The target is the Modulator of Rho-dependent transcription termination, from Pseudomonadota.

Target sequence: MSKSAISCNLHDYVEIACLYHYQVKLTLRDRQTIEGKAIDTLSSANKCEYLLIDTGQKQQIELNQLKKLQVLTPNARFTEVIF

Starting nanobody binder, numbered sequentially along the chain: QVQLVESGGGLVQAGGSLRLSCAVSGRTSSIKAVGWFRQAPGKEREFVATIFWRVPSELYADSVKGRFTISRDTAKNMVFLQMNSLKIEDTALYYCAVGTRLRPGGEVRPENYDYWGQGTQVTVSS

The predicted pose of the binder on its target:
């Protein structure tokens, strides 16, 4: 569990989801699921990267905790990505 | 600081095929999308196709869907446009362009691309 950043390819998937404000279903490494609208990517001073997601309230999810991102928005540029 | 060089243009009969190439060099880590645009004499530059650099997602103009295929070779920093079933109306100067920022709907707009090649001429004859 020492990987602190995802690949550039995986980051681009998250960035596209935020760009088009896709409704997404996240599966986390601890098997929790979260649904909401992808808003933005953020970086902390520790160089950790986060997805800002709106589930009715805005939450930050660390990218290295993602196991899967499914796109629920129809006609999207991709349908899912595995982390 | 991205440089683009197109090649592969030429004269071809209607119904024929050509493959255009775009060699991309310089600071390629900044690339988000690569597009092909074309301009016929007296017309505005129009969108043909685009591909995201790190995500396998392509977008095509309706006029070329099913006939043209955009692809990339990540090892060589090359982007290609395979043009099949060419028509006289495909005659144009074809440009490769790089966008370094993603914008909603911006893939089809020339003003959202930051670096451009010199163009390669495609002429389709009857």

Every structure and outcome here is a computed prediction, with no affinity measurement behind it.

The starting binder has no reliable pose, so the contacts of its CDR2 residue Leu59 are unknown. May I ask whether aspartate in place of Leu59 is bad news for predicted binding?

Result: No, it's good news, and the edit is kept. The binder now adopts a pose, with Asp59 grazing the target's Arg77. Opposite charges may help, though so light a contact hardly explains the gain.

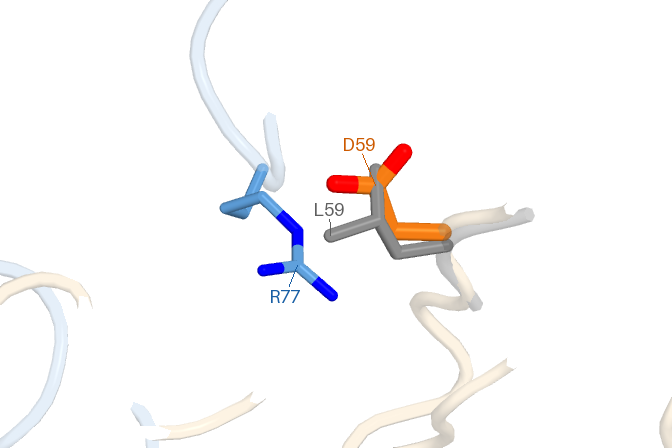
Aspartate in place of Leu59 near the target's Arg77, with the old side chain gray, the new one orange and target residues blue. Each close-up shows one of several predicted models, with close polar atoms joined by dashes; the text counts only contacts that most of the models share.

The binder's Ser57 (CDR2) hydrogen-bonds to the target's Arg77, while its Leu102 and Arg103 (CDR3) brush a target helix around Leu19. Does a variant with glycine in place of Ser57, isoleucine in place of Leu102 and leucine in place of Arg103 enhance predicted binding?

Result: No, it greatly reduces it, leaving no dependable pose. Glycine removes the serine hydroxyl and loosens the backbone, but no single edit can be blamed.

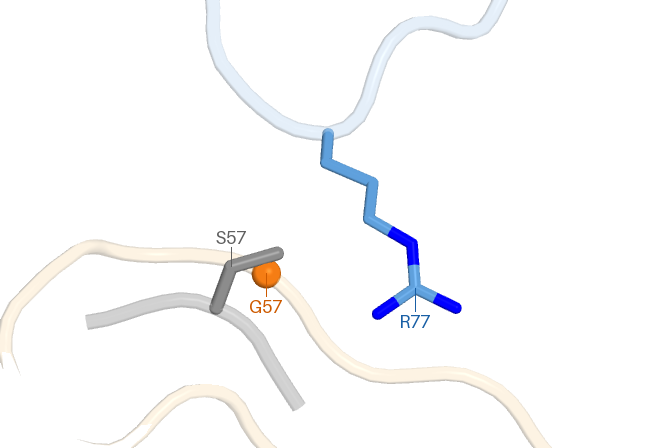
Glycine in place of Ser57, with the target's Arg77.

In CDR2, Phe52 rests on the target's Ile16 and Arg77, Arg54 forms a salt bridge with its Asp12, and Val55 lies against its Asp12, Tyr13 and Ile16. Tell me if tryptophan in place of Phe52, lysine in place of Arg54 and isoleucine in place of Val55 together compromise predicted binding.

Result: Yes, severely, and the pose becomes uncertain. Each edit preserves the general chemistry, which suggests that shape matters somewhere in this patch.

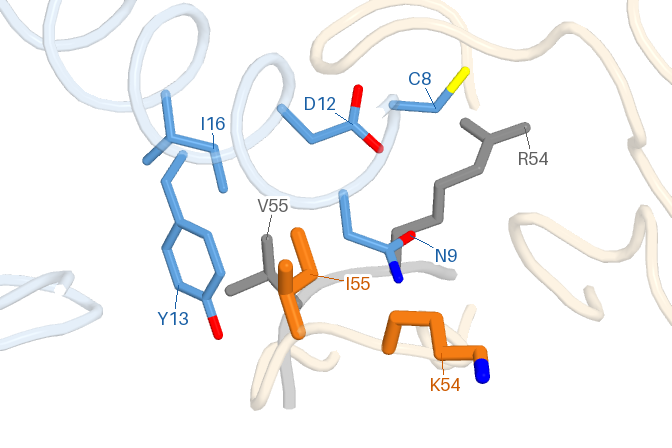
Isoleucine in place of Val55 and lysine in place of Arg54, with the target's Cys8, Asn9, Asp12, Tyr13 and Ile16.

The binder's Lys32 (CDR1) forms salt bridges with Asp12 and Glu15 on the target helix. Is serine in place of Lys32 tolerated without loss of predicted affinity?

Result: No, the loss is large, and no clear pose remains. Serine probably lacks both the reach and the charge for this acidic patch.

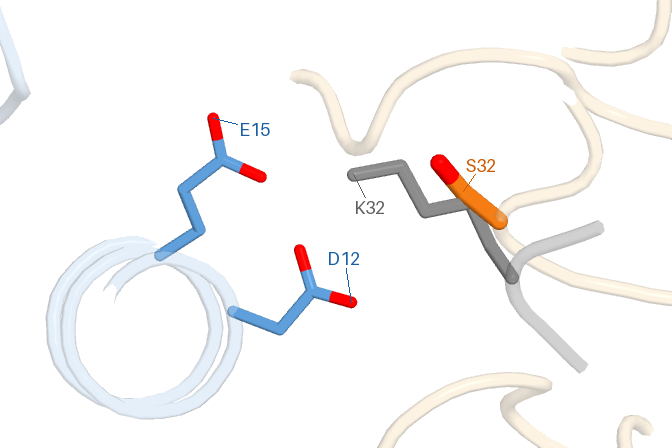
Serine in place of Lys32, with the target's Asp12 and Glu15.

The binder's Leu102 skims the target's Glu15, Ile16 and Leu19. Would valine in place of Leu102 be a step backward?

Result: Yes, predicted binding worsens, and the binder cannot be placed reliably. Valine may be too short to reach the helix.

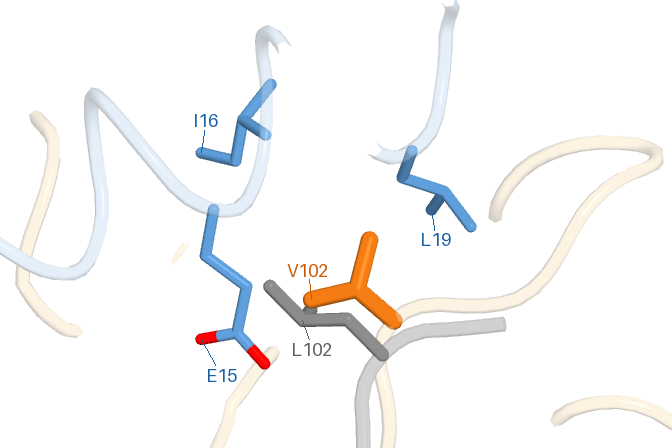
Valine in place of Leu102, with the target's Glu15, Ile16 and Leu19.

The binder's Phe52 lies against the target's Ile16 and Arg77. Is tryptophan in place of Phe52, on its own, bad news?

Result: Yes, modelled binding falls and the pose is unresolved. The larger ring may not fit. The drop is smaller than with the triple edit, so the changes at binder positions 54 and 55 probably added harm.

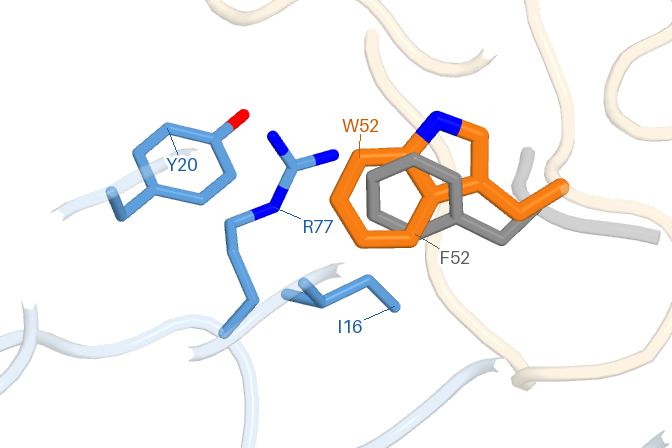
Tryptophan in place of Phe52, with the target's Ile16, Tyr20 and Arg77.

The binder's Ser57 hydrogen-bonds to the target's Arg77 through both side chain and backbone. Does proline in place of Ser57 enhance predicted binding?

Result: No, it sharply reduces it, with no trustworthy pose. Proline has neither a hydroxyl nor a backbone NH, and may distort the loop.

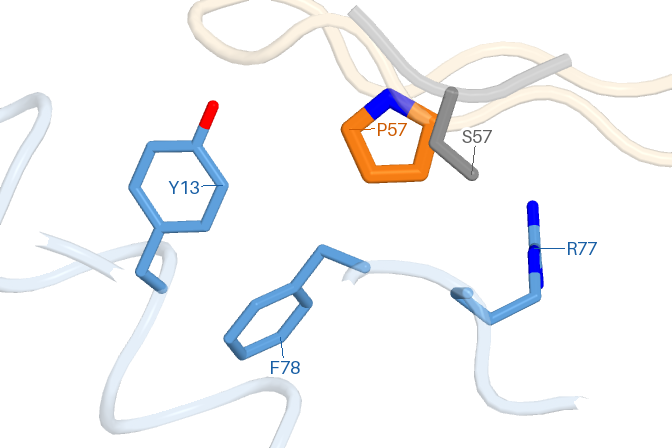
Proline in place of Ser57, with the target's Tyr13, Arg77 and Phe78.

The binder's Glu107 (CDR3) hydrogen-bonds to the target's Tyr20. Tell me if tryptophan in place of Glu107 compromises predicted binding.

Result: Yes, it is compromised, and the pose is in doubt. Losing the carboxylate or adding a bulky ring could be responsible.

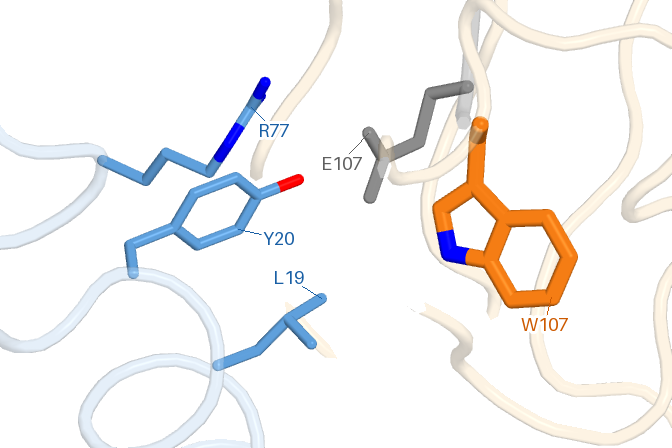
Tryptophan in place of Glu107, with the target's Leu19, Tyr20 and Arg77.

The binder's Ser57 also nestles against the target's positively charged Arg77. Is aspartate in place of Ser57 tolerated without loss of predicted affinity?

Result: No, much is lost, along with any clear pose. Despite the nearby arginine, the site may be too enclosed for a charge.

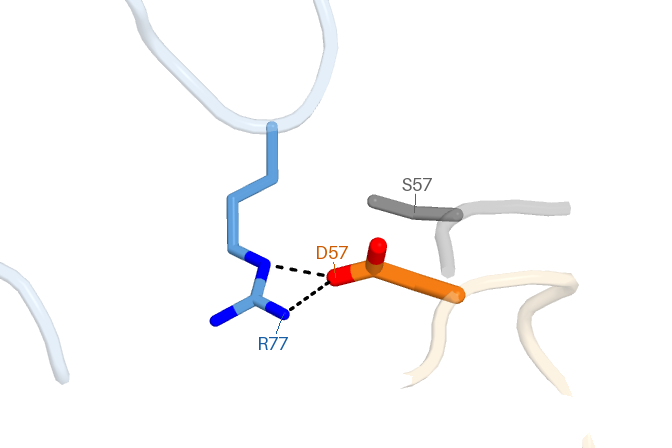
Aspartate in place of Ser57, with the target's Arg77.

Ser57 bonds to the target's Arg77, Leu102 grazes its helix, and Gly105 (CDR3) just reaches its Tyr20. Would isoleucine in place of both Ser57 and Leu102, with alanine in place of Gly105, be a step backward?

Result: No, a predicted step forward, and all three edits are kept. Ile57 gives up the hydrogen bonds and fits against the target's Tyr13, Ile16, Arg77 and Phe78. Ile102 settles on the target's Asp12, Glu15, Ile16 and Leu19, which Ala105 also grazes at Leu19. The binder's Asp59 gains a hydrogen bond to the target's Tyr20, and its Phe52 trades Arg77 for Leu19.

Better hydrophobic packing is a plausible reason, and could explain why glycine, proline and aspartate fared poorly at binder position 57. Still, none of these three edits is tested alone.

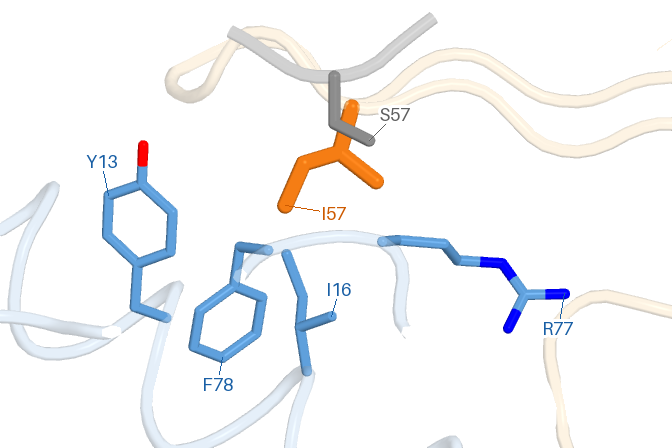
Isoleucine in place of Ser57, with the target's Tyr13, Ile16, Arg77 and Phe78.

In the best design so far, Gly99 (CDR3) makes no lasting contact with the target. Is leucine in place of Gly99 bad news for predicted binding?

Result: No, it's good news, and the edit stays. Leu99 makes no lasting contact either, and the binder's Ile102 eases off the target's Ile16. The contacts don't explain the gain; leucine may steady the loop.

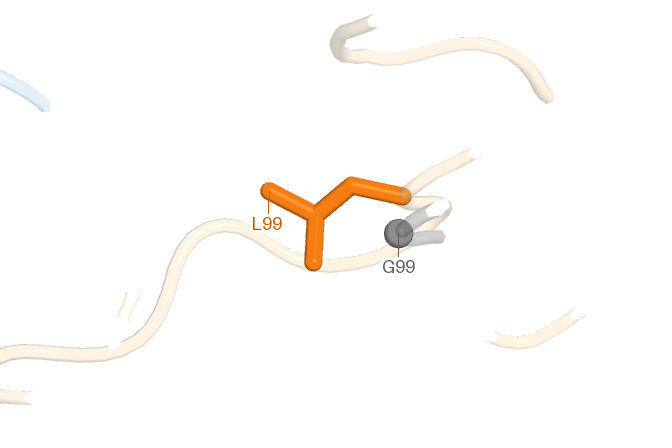
Leucine in place of Gly99, with no target residue close enough to draw.

The binder's Asn112 (CDR3) has no persistent target contact. Does aspartate in place of Asn112 enhance predicted binding?

Result: Yes, greatly, and it is carried forward. Asp112 also stays clear of the target, but the backbone of the binder's Gly106 gains a hydrogen bond to the target's His21. The effect may be indirect, through the shape of CDR3.

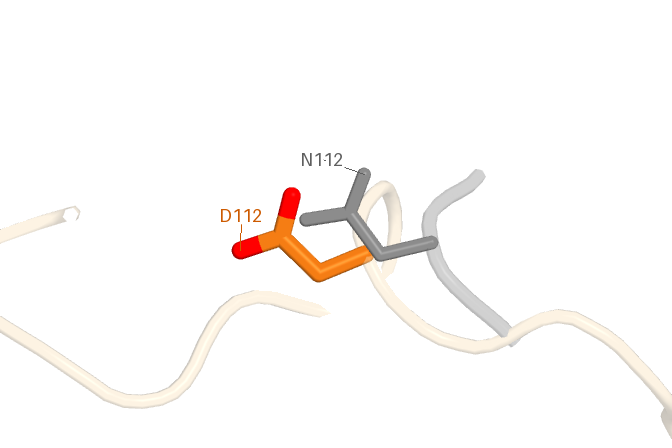
Aspartate in place of Asn112, with no target residue close enough to draw.

The binder's Pro104 (CDR3) rests on the target's Cys18 and Asp40, and its backbone hydrogen-bonds to the target's His21. Tell me if glutamate in place of Pro104 compromises predicted binding.

Result: Yes, it does. Glu104 keeps the Cys18 and His21 contacts but brings a negative charge close to Asp40. Repulsion is a likely cause, perhaps along with the loss of proline's rigidity.

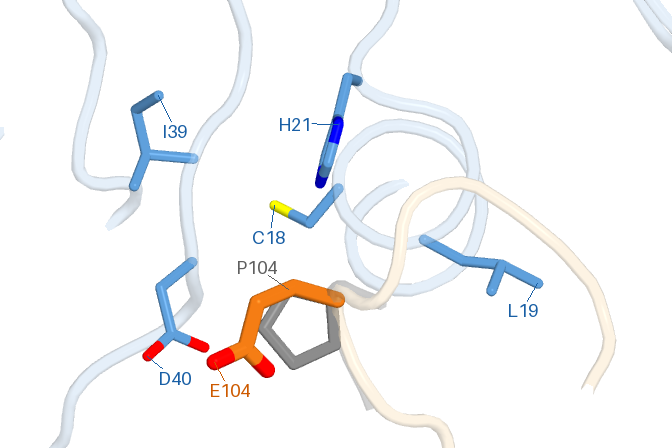
Glutamate in place of Pro104, with the target's Cys18, Leu19, His21, Ile39 and Asp40.

The binder's Ala105 lightly touches the target's Leu19 and His21. Is serine in place of Ala105 tolerated without loss of predicted affinity?

Result: Yes, with affinity about unchanged, and alanine stays. Ser105 makes the same faint contacts, so either small side chain seems to suit.

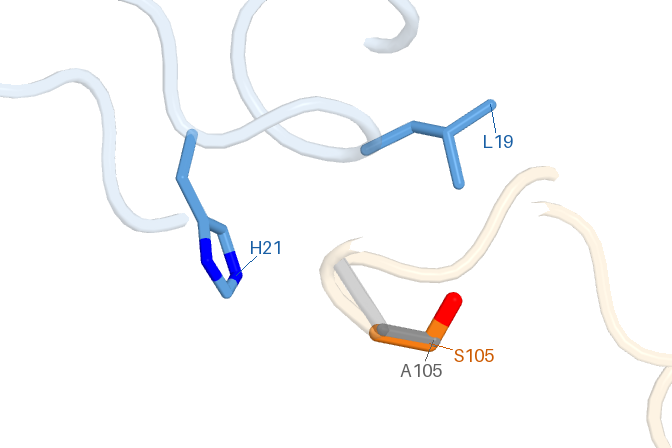
Serine in place of Ala105, with the target's Leu19 and His21.

In the best design so far, Glu107 only brushes the target's Leu19. Would serine in place of Glu107 be a step backward?

Result: Yes, modelled binding worsens. Ser107 sits more closely on Leu19, but the binder's Pro104 leaves the target's Cys18, and its Gly106 loses backbone hydrogen bonds to the target's Leu19 and His21. Since tryptophan also did worse, glutamate may help position the loop.

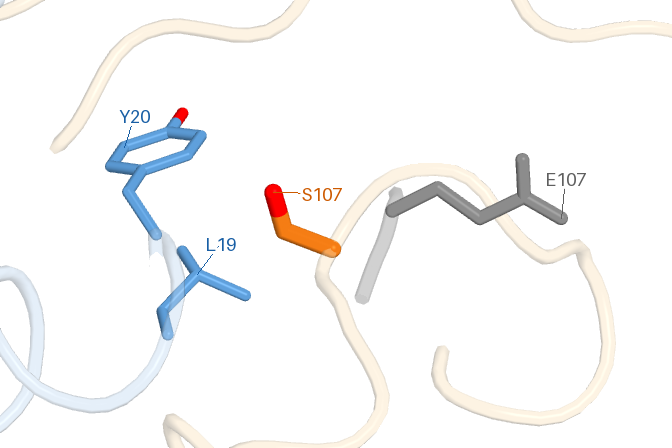
Serine in place of Glu107, the old binder overlaid on the new pose, with the target's Leu19 and Tyr20.

The binder's Phe52 now covers the target's Ile16 and Leu19. Is valine in place of Phe52 bad news for predicted binding?

Result: Yes, very bad news, and no reliable pose survives. Valine probably underfills a space that tryptophan overfills.

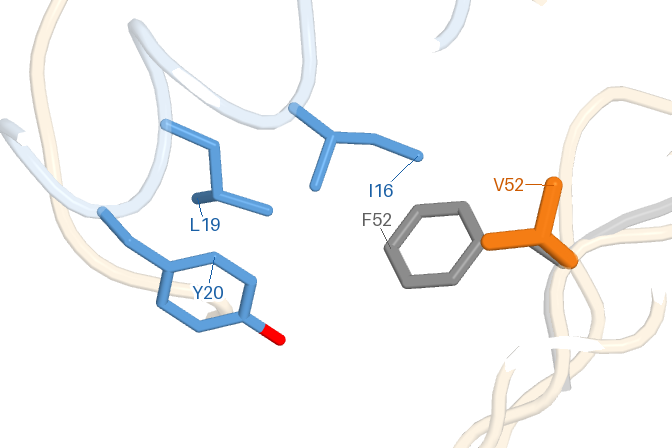
Valine in place of Phe52, overlaid on the earlier design's pose, with the target's Ile16, Leu19 and Tyr20.

Phe52 sits on the target's Ile16 and Leu19, Glu58 (CDR2) grazes its Arg77, and Gly106 makes backbone hydrogen bonds to its Leu19 and His21. Does a variant with aspartate in place of Phe52, arginine in place of Glu58 and leucine in place of Gly106 enhance predicted binding?

Result: No, it drastically reduces it, and the pose is undetermined. A charge on a hydrophobic patch, repulsion from Arg77 and a crowded turn could each contribute.

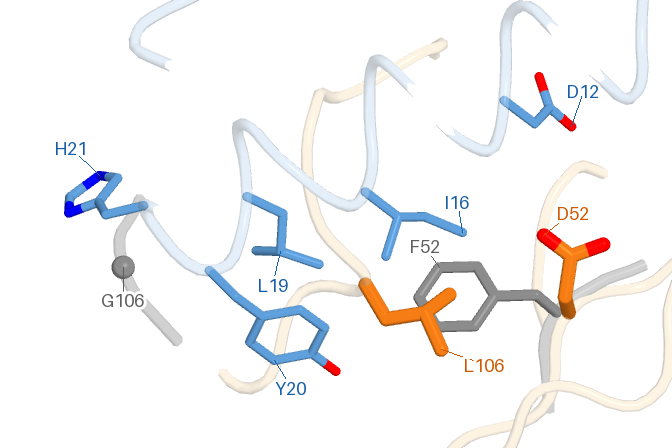
Leucine in place of Gly106 and aspartate in place of Phe52, overlaid on the earlier design's pose, with the target's Asp12, Ile16, Leu19, Tyr20 and His21.

The best design overall carries Ile57, Asp59, Leu99, Ile102, Ala105 and Asp112. It is predicted to bind far better than the start, with a well-defined interface.

Final sequence: QVQLVESGGGLVQAGGSLRLSCAVSGRTSSIKAVGWFRQAPGKEREFVATIFWRVPIEDYADSVKGRFTISRDTAKNMVFLQMNSLKIEDTALYYCAVLTRIRPAGEVRPEDYDYWGQGTQVTVSS

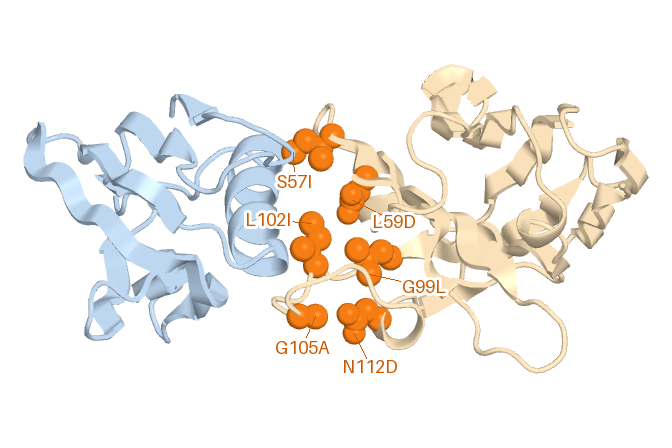
The final complex, with the target pale blue, the binder pale orange and side chains that differ from the start as orange spheres.

The predictions favor a binder that matches both the acidic and the hydrophobic parts of the target helix. Long, positive side chains, Lys32 and Arg54, meet the target's Asp12, with Lys32 also reaching Glu15. The binder's Phe52, Val55, Ile57, Ile102 and Val108 cover the target's Tyr13, Ile16, Leu19, Tyr20 and Phe78. Its Asp59 forms a salt bridge with the target's Arg77 and a hydrogen bond with Tyr20.

In CDR3, the predictions favor Pro104 against the target's Cys18, a small residue at 105, and Gly106 bonding through its backbone to the target's Leu19 and His21. Glu107, Leu99 and Asp112 appear to help indirectly. They disfavor shortening and neutralizing Lys32, resizing Phe52, valine at 102, glycine, proline or aspartate at 57, and a negative charge beside the target's Asp40.